User: The target is a DUF3888 domain-containing protein from Clostridium, and the binder is an antibody Fv, with each chain numbered sequentially.

Target: MMLLRPTIQQGVDDYYKRYFTETPGVGSGPVEILDIRKDSNGGYDITVNVLPYYGPHNSVGKDQMLLYVTENSTEIKSFQHLESYEIYGSYQDYIIQWPPS

Starting Fv: VH: EVQLVESGGSVVQPGRALRLSCAASGITISSQDMYWVRQAPGKGLEWLGVIYRNDDSTYYADSVKGRFTISRDNSKNTLYLQMNSLRIEDTAVYYCAKRRVRRPGQPHWSDVWGQGTTVTVSS VL: QSVLTQPRSVSGSPGQSVTISCTGTSSDVGYSKRFSWYQQHPGKAPKFMIYDVSPSSSGVPDRFSGSKSGNTASLIISGLQAEDEADYYCSSYTSDDELVFGGGTQLTVL

Computed backbone of the complex, before any changes:
Amino acid sequence: MMLLRPTIQQGVDDYYKRYFTETPGVGSGPVEILDIRKDSNGGYDITVNVLPYYGPHNSVGKDQMLLYVTENSTEIKSFQHLESYEIYGSYQDYIIQWPPS
Amino acid sequence: EVQLVESGGSVVQPGRALRLSCAASGITISSQDMYWVRQAPGKGLEWLGVIYRNDDSTYYADSVKGRFTISRDNSKNTLYLQMNSLRIEDTAVYYCAKRRVRRPGQPHWSDVWGQGTTVTVSS
Amino acid sequence: QSVLTQPRSVSGSPGQSVTISCTGTSSDVGYSKRFSWYQQHPGKAPKFMIYDVSPSSSGVPDRFSGSKSGNTASLIISGLQAEDEADYYCSSYTSDDELVFGGGTQLTVL
């Protein structure tokens, strides 16, 4: 799990940089593993849900990623934005535009 | 199909305690920021506090801080408001609600409120 | 007192347009830059009508719209109908994540 977090954070940054002036963090927040499958090449396809956030409480979205993991690499095969959550407080100033509906 | 149903409102004397429930269907309550709002007779809406999905931490309006506690029971998919040291000014209809959400492919933000439960504090 | 100020009442005739104002009274509310509007009929829970100042919310007729200038948001109801007679509340978040409501405006359809 900890080995995947930098790659997960990169996926979040790549998605949200068009929408928010500061991208939300994954940090030590919850990561839900939905599926793990070994492929014929000895790699693993791992599907996760993550809740990127600002500060201690403001989750901004729910996002699903398909990660491909080998002994030597971790990469993102797909990213799907599932939900946007209302942003509050001073974090509202980060919004350039909401992710598309 | 998402529904929130409040219950537990009654008539109580000042200084007593009461616990309100908010039963959810069509959503998993642990995946939501949930909050309580009240409305005194003939008055406007007053936000009371929130419980956050990430860490179950809470934050309260000054008018109820120290007297009211928000919690939830994930096995029953139910949100609670524990009200202690009730005062006459706590007389109101109490609503539970969830933080607004928007999904791709939907043009509008989703908003869900319960129908309310009535608390009357009188001697 | 409420940090969002609304008129106590407004009225209009069927087919006319009415505007309900909501003014933030402190810099804390100004951080929001986004106002919401709720409709409440007697005995009912509030209904979410407008998020932000531009488009109508889910299930809301197109005759409801919002605008904002400075710290004042406006709910605009065109083509007024009898069913629009209700109480209307604006709301915004403070920087401390409190959801604050205006005092409410009673709309009467004459």
């Amino acid at each position: 799990m900890m080995l995947l977090r930098p790659t997960i954070q990169q996926g979040v940054d790549d998605y949200y940089k068009r929408y928010f002036t500061e991208t939300p963090g994954v940090g030590s927040g919850p990561v839900e593993i939905l599926d793990i499958r070994k492929d014929s090449n000895g790699g693993y396809d791992i599907t996760v849900n993550v809740l990127p956030y600002y500060g201690p409480h403001n989750s901004v979205g729910k996002d699903q990623m398909l990660l491909y993991v080998t002994e030597n690499s971790t990469e993102i095969k797909s990213f799907q934005h599932l939900e946007s959550y209302e942003i509050y407080g001073s974090y509202q100033d980060y919004i350039i535009q909401w992710p598309p509906s | 199909e998402v529904q929130l149903v409040e219950s537990g409102g009654s008539v109580v004397q000042p200084g007593r305690a009461l616990r309100l429930s908010c039963a959810a269907s069509g959503i998993t309550i642990s995946s939501q920021d949930m909050y309580w709002v009240r409305q005194a007779p003939g008055k406007g809406l007053e936000w009371l506090g929130v419980i956050y999905r990430n860490d179950d931490s809470t934050y309260y309006a000054d008018s109820v801080k120290g007297r009211f506690t928000i919690s939830r029971d994930n096995s029953k998919n139910t949100l609670y408001l524990q009200m202690n040291s009730l005062r006459i000014e706590d007389t109101a209809v109490y609503y539970c609600a969830k933080r607004r959400v928007r999904r791709p492919g939907q043009p509008h933000w989703s908003d869900v409120w319960g129908q309310g439960t009535t608390v009357t504090v009188s001697s | 007192q409420s940090v969002l100020t609304q008129p106590r009442s407004v009225s209009g005739s069927p087919g006319q347009s009415v505007t309900i104002s909501c003014t933030g009274t402190s810099s804390d509310v100004g951080y929001s830059k986004r106002f919401s509007w709720y409709q409440q009929h007697p005995g009912k829970a509030p209904k979410f009508m407008i998020y932000d100042v531009s488009p109508s919310s889910s299930g809301v007729p197109d005759r409801f719209s919002g605008s904002k200038s400075g710290n004042t948001a406006s709910l605009i109801i065109s083509g007024l109908q009898a069913e629009d007679e209700a109480d209307y509340y604006c709301s915004s978040y403070t920087s401390d994540d409190e959801l604050v409501f205006g005092g409410g405006t009673q709309l009467t359809v004459l």

Reply: All structures and outcomes here are computed predictions, with no experimental confirmation.

User: What does VH R102W + VL S32N + VL K33Y do?

Reply: This candidate is predicted to bind more tightly and becomes the template. VH W102 keeps the backbone hydrogen bond to target S84 and packs on S84 and P99, replacing arginine's hydrogen bond to P99. Where lysine only grazed target D93, VL Y33 lies against G89, S90, Q92 and D93, hydrogen bonding to the backbone of the first two. VL N32 makes only light contact. Broader aromatic packing probably helps, though no substitution can be credited alone.

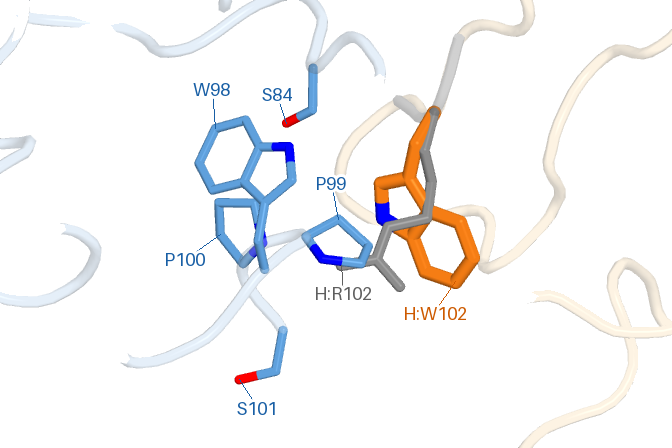
VH R102W beside target S84, W98 and P99, with the old side chain gray, the new one orange and target residues blue. Here and below, any dashes link polar atoms that lie close in one sampled model; only those that persist from model to model count as bonds in the text.

User: What about VH Y52W + VH V101F?

Reply: Predicted binding is far weaker, so the template stays. VH W52 still packs on target H57 and Y88, adding a hydrogen bond to Y88, and VH F101 touches target E83 and Y85 as valine did. The contacts do not explain the drop, although the extra bulk may be hard to accommodate.

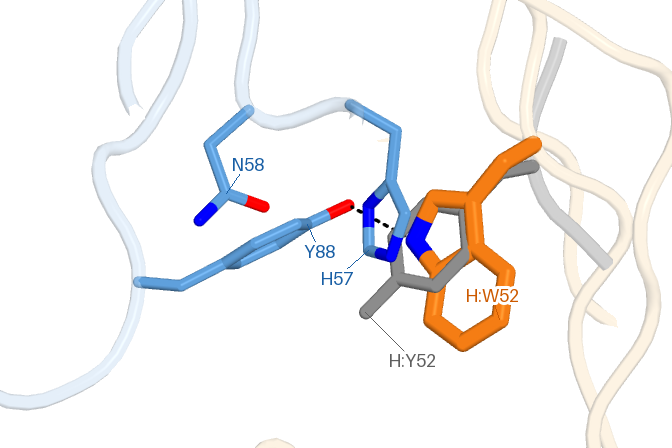
VH Y52W near target H57, N58 and Y88.

User: And VH R100Y + VH V101H?

Reply: The pair is predicted to bind much more weakly. VH Y100 still touches target E86 but cannot form arginine's salt bridge, while VH H101 keeps target Y85 and loses E83. Removing a positive charge beside this acidic stretch is a plausible cost, and so is replacing the compact valine.

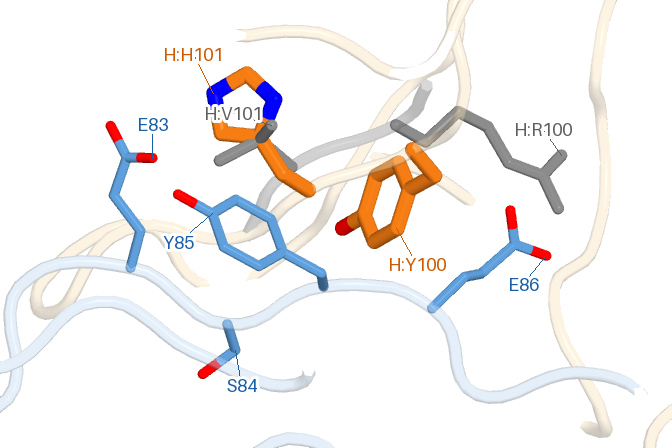
VH R100Y + VH V101H along target E83 to E86.

User: How does VH D33W + VH R99Y fare?

Reply: It is predicted to bind far more weakly, with no reliable placement on the target. In the template, VH D33 and VH R99 both hydrogen bond to target Y88, and the arginine also bonds to the backbone of target S59 and E86. Two bulky rings probably cannot reproduce that polar network.

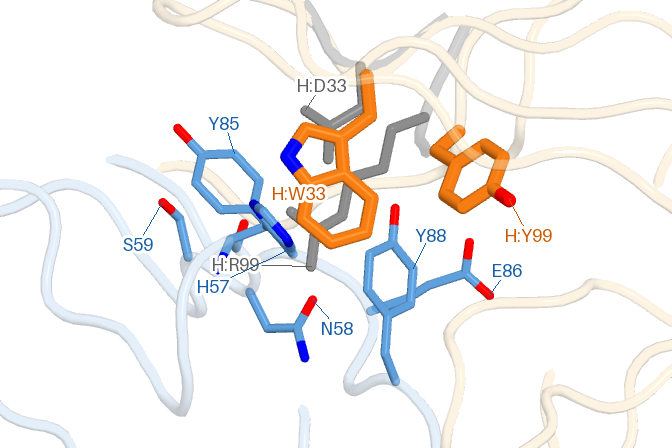
VH D33W + VH R99Y, laid onto the template's pose, near target S59, E86 and Y88.

User: What happens with VH R53T + VH P104S?

Reply: Binding is predicted to weaken. VH R53 packed on target L51 and hydrogen bonded to Y85, whereas the shorter threonine holds no steady contact. VH S104 trades proline's packing on target H81 for hydrogen bonds to the backbone of H81 and L82. These may not make up for the lost reach at VH 53 or proline's stiffening of the loop.

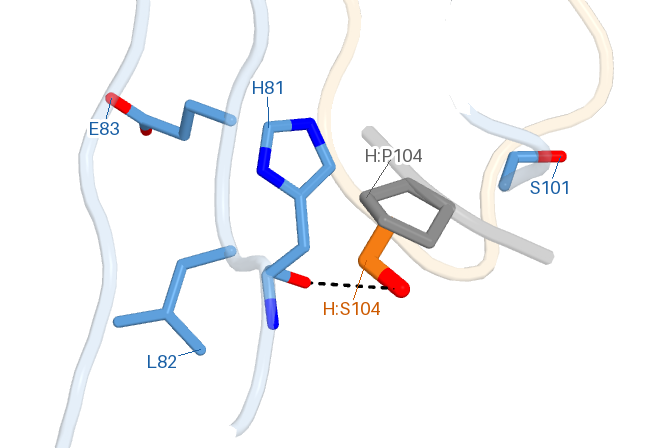
VH P104S beside target H81 and L82.

User: And VH D55N + VL Y33D?

Reply: Predicted binding falls sharply, and the arrangement of the complex is uncertain. VH D55 hydrogen bonded to target H57, which asparagine could in principle also do. VL Y33D looks more disruptive, since it removes the ring covering target G89, S90, Q92 and D93 and puts a negative charge near that aspartate.

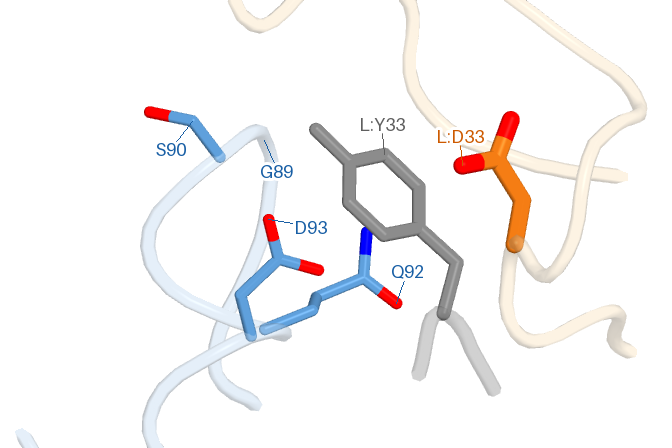
VL Y33D near target G89, S90, Q92 and D93.

User: What does VH W102R + VL Y33R give?

Reply: This candidate is expected to bind more weakly. VH R102 recovers its original contacts but gives up tryptophan's packing on target S84 and P99. VL R33 forms a salt bridge with target D93 and touches Q92, yet loses G89 and S90. Complementary charge apparently does not compensate for removing both rings.

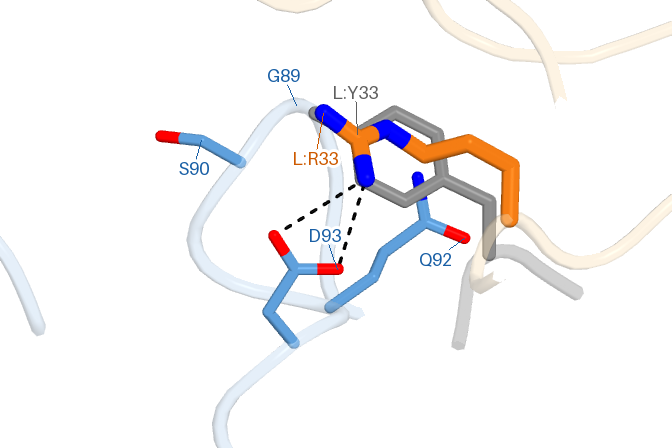
VL Y33R beside target G89, S90, Q92 and D93.

User: How about VH W102D + VH R103Y?

Reply: Much weaker binding is predicted, without a dependable pose. The substitutions remove the tryptophan resting on target P99 and the arginine that forms a salt bridge with target E83. They also make the loop more negative, which likely suits a surface bearing E83 and E86 poorly.

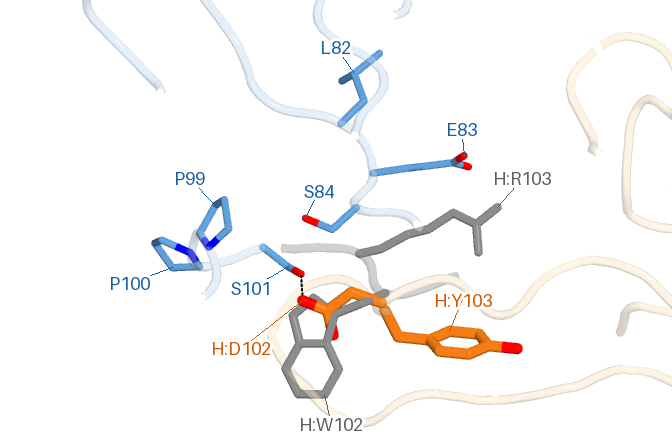
VH W102D + VH R103Y near target E83, S84 and P99.

User: And VH P104N + VL Y93D?

Reply: The Fv is predicted to bind far more weakly, and its position is unresolved. VH P104 packed on target H81 and L82, and VL Y93 on target E86 and Y88. Small polar replacements offer less packing surface, and the new aspartate may repel E86.

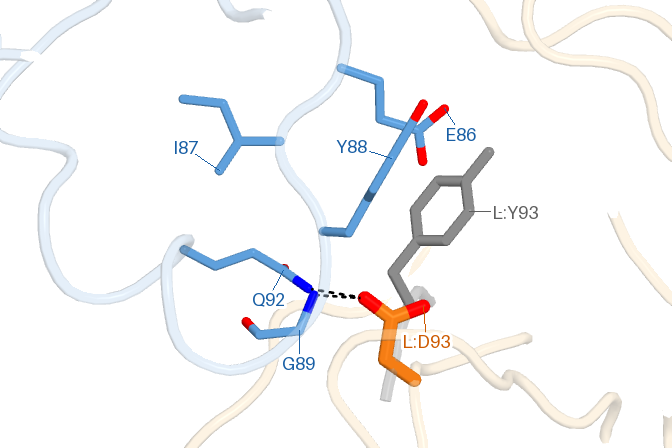
VL Y93D near target E86, Y88 and Q92.

User: What comes of VH N54L + VH W102K + VL R34F?

Reply: Together they are predicted to bind more weakly. VH L54 exchanges hydrogen bonds to target H57 and S59 for packing on target P30, Y53 and H57. VH K102 keeps only the backbone bond to target S84. VL F34 packs on target Q92, I95 and W98 but loses the hydrogen bond to W98's backbone. The added hydrophobic contact seems not to offset the missing bonds and tryptophan.

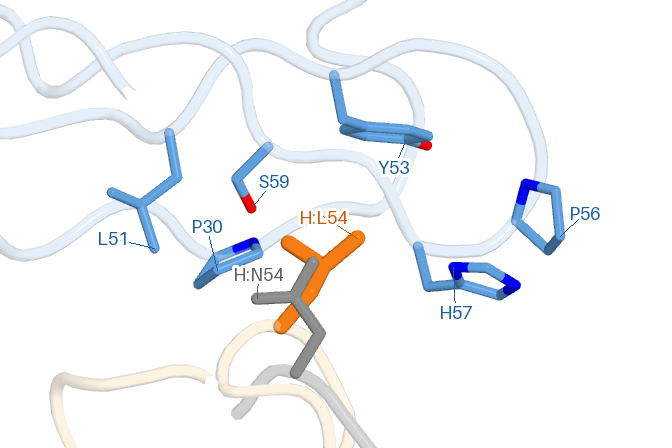
VH N54L among target P30, Y53, H57 and S59.

User: What about VH S57A + VH R100N + VL N32F?

Reply: Predicted binding is much weaker, and no trustworthy pose emerges. VH S57 only brushed target H57, and VL N32 lightly touched target Q92, D93 and I95. The clearest loss is the salt bridge from VH R100 to target E86, as with VH R100Y, though neither candidate isolates it.

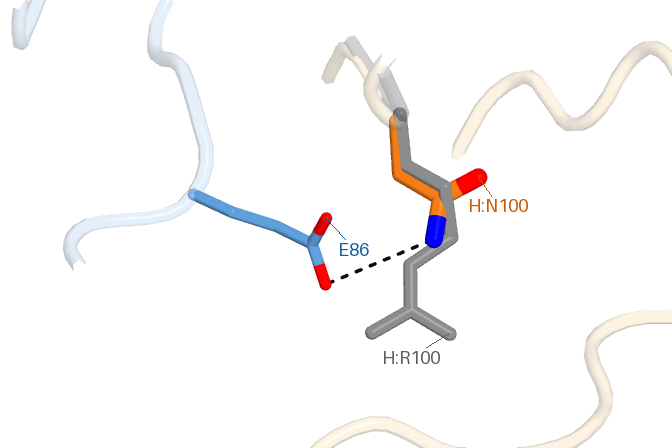
VH R100N beside target E86.

User: And VH D33E + VH Y59F?

Reply: Predicted binding is about the same, so the template is unchanged. VH E33 preserves the hydrogen bond to target Y88 and adds packing there, while neither ring at VH 59 makes steady contact. Either acidic side chain appears able to serve Y88.

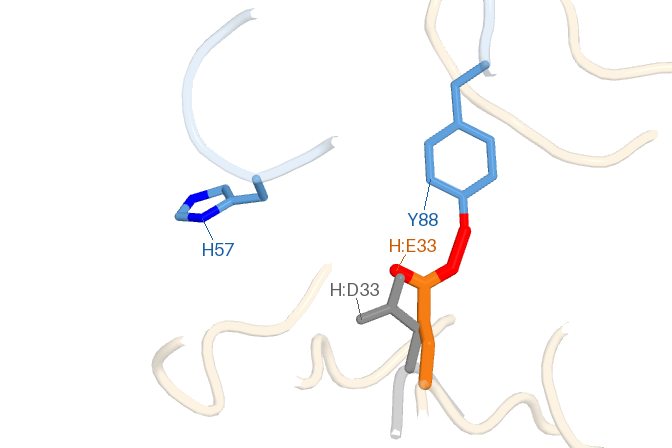
VH D33E near target H57 and Y88.

User: How does VL R34F + VL S36K turn out?

Reply: It is predicted to bind far more weakly. VL F34 retains packing on target I95 but loses the hydrogen bonds to target Q92 and W98. VL K36 gains a salt bridge with target E86, which serine scarcely reached. That glutamate already pairs with VH R100, so another positive partner may add little.

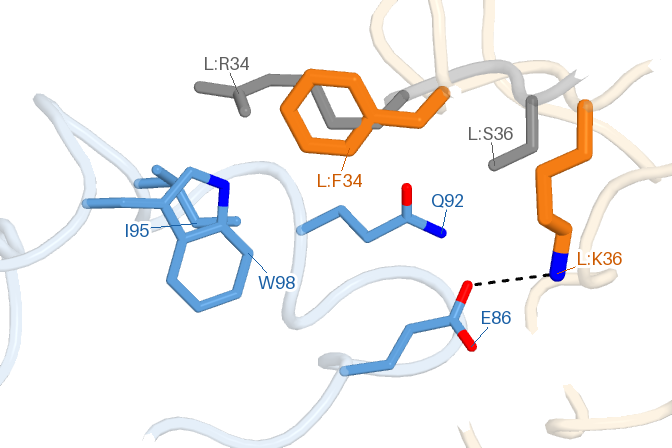
VL R34F + VL S36K near target E86, Q92, I95 and W98.

User: What does VH S31D + VH Q32Y do?

Reply: This pair is predicted to bind more tightly and becomes the template. Neither original residue had steady contact; VH D31 still has none, and VH Y32 just reaches target E83. VL N32 gains hydrogen bonds to the backbone of target Q92 and I95, but those also appear with VH D33E + VH Y59F without benefit. The contacts leave the gain largely unexplained.

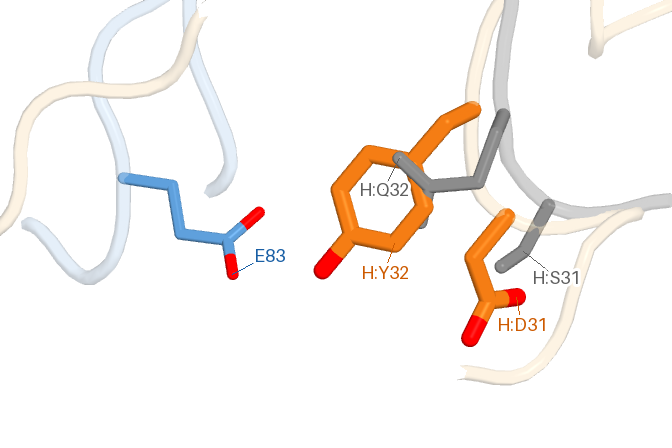
VH S31D + VH Q32Y near target E83.

User: And VL R34L + VL Y93V?

Reply: Binding is predicted to be far weaker, with no convincing placement. VL R34 packed on target I95 and hydrogen bonded to W98's backbone, while VL Y93 packed on target E86 and Y88. Leucine's side chain cannot hydrogen bond, and valine is probably too short to replace the ring.

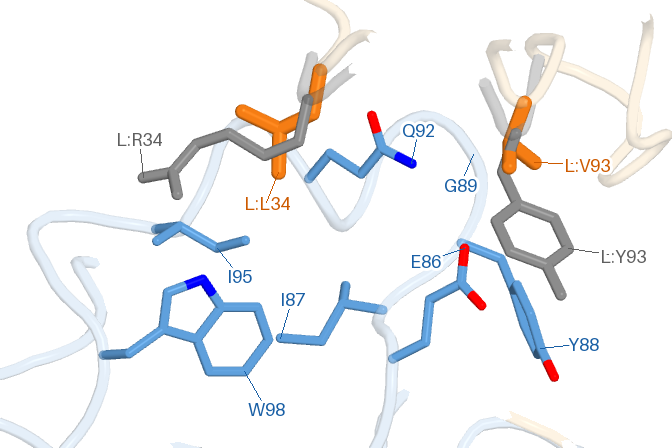
VL R34L + VL Y93V near target E86, Y88, I95 and W98.

User: What about VH Y52F + VH H108T?

Reply: The candidate is predicted to bind more tightly and takes over as the template. VH F52 packs on target H57 and Y88 as tyrosine did, suggesting the hydroxyl is dispensable. VH 108 has no steady contact before or after. Elsewhere, VH Y32 gains a hydrogen bond to target E83, VH R99 gains one to target N58, and VH W109 packs on target S84. The benefit may therefore come indirectly, from either substitution.

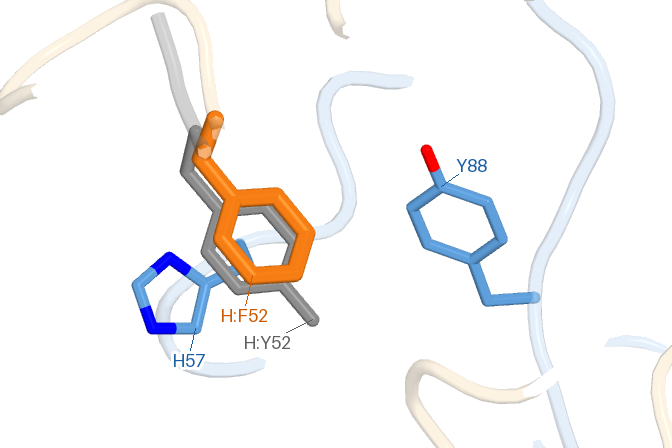
VH Y52F beside target H57 and Y88.

User: And VL Y93N + VL D96N?

Reply: Weaker binding is predicted, so the template stands. VL N93 still touches target Y88 but loses E86 and the backbone hydrogen bond to Q92. VL N96 loses aspartate's faint contact with target Y88 through Y91, and VL N32 lets go of target Q92 and D93. Removing the ring may loosen this side of the interface.

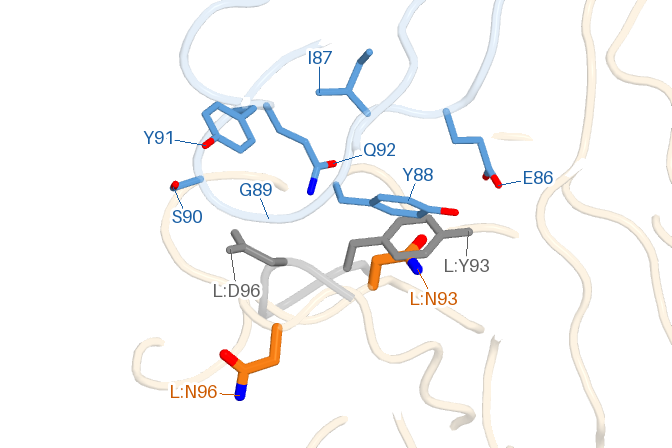
VL Y93N + VL D96N near target E86, Y88 and Q92.

User: Which design is best overall?

Reply: It carries VH S31D + VH Q32Y + VH Y52F + VH R102W + VH H108T + VL S32N + VL K33Y. It is predicted to bind far more tightly than the starting Fv, with a confidently modelled interface.

Final Fv: VH: EVQLVESGGSVVQPGRALRLSCAASGITISDYDMYWVRQAPGKGLEWLGVIFRNDDSTYYADSVKGRFTISRDNSKNTLYLQMNSLRIEDTAVYYCAKRRVWRPGQPTWSDVWGQGTTVTVSS VL: QSVLTQPRSVSGSPGQSVTISCTGTSSDVGYNYRFSWYQQHPGKAPKFMIYDVSPSSSGVPDRFSGSKSGNTASLIISGLQAEDEADYYCSSYTSDDELVFGGGTQLTVL

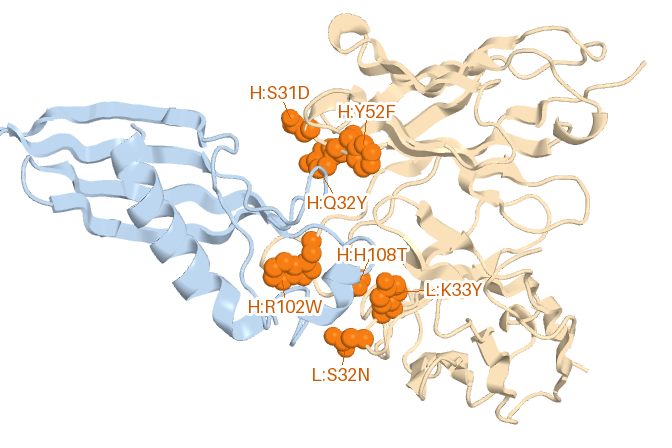
The final complex, with the target pale blue, the binder pale orange and side chains that differ from the start as orange spheres.

User: What does this target want from a binder?

Reply: The predictions favor a positively charged VH CDR3 along target E83 to Y88. VH R100 and VH R103 pair with E86 and E83, VH R99 supplies a hydrogen bond network, and a compact VH V101 sits against E83 and Y85. Target Y88 is met by an acid at VH 33 and single rings at VH 52 and VL 93.

Aromatic side chains are favored around that core: VH W102 on target P99 and P100, VH W109 on target W98 and P99, VL Y33 across target G89, S90, Q92 and D93, and VH Y32 by target E83 and Y85. The predictions also favor keeping VH R53, VH P104 and VL R34.

They disfavor removing the VH CDR3 arginines at 99, 100 and 103, enlarging VH 101, and replacing the rings at VH 102, VL 33 or VL 93, particularly with aspartate. Since the substitutions came in groups, each single-position preference remains an inference.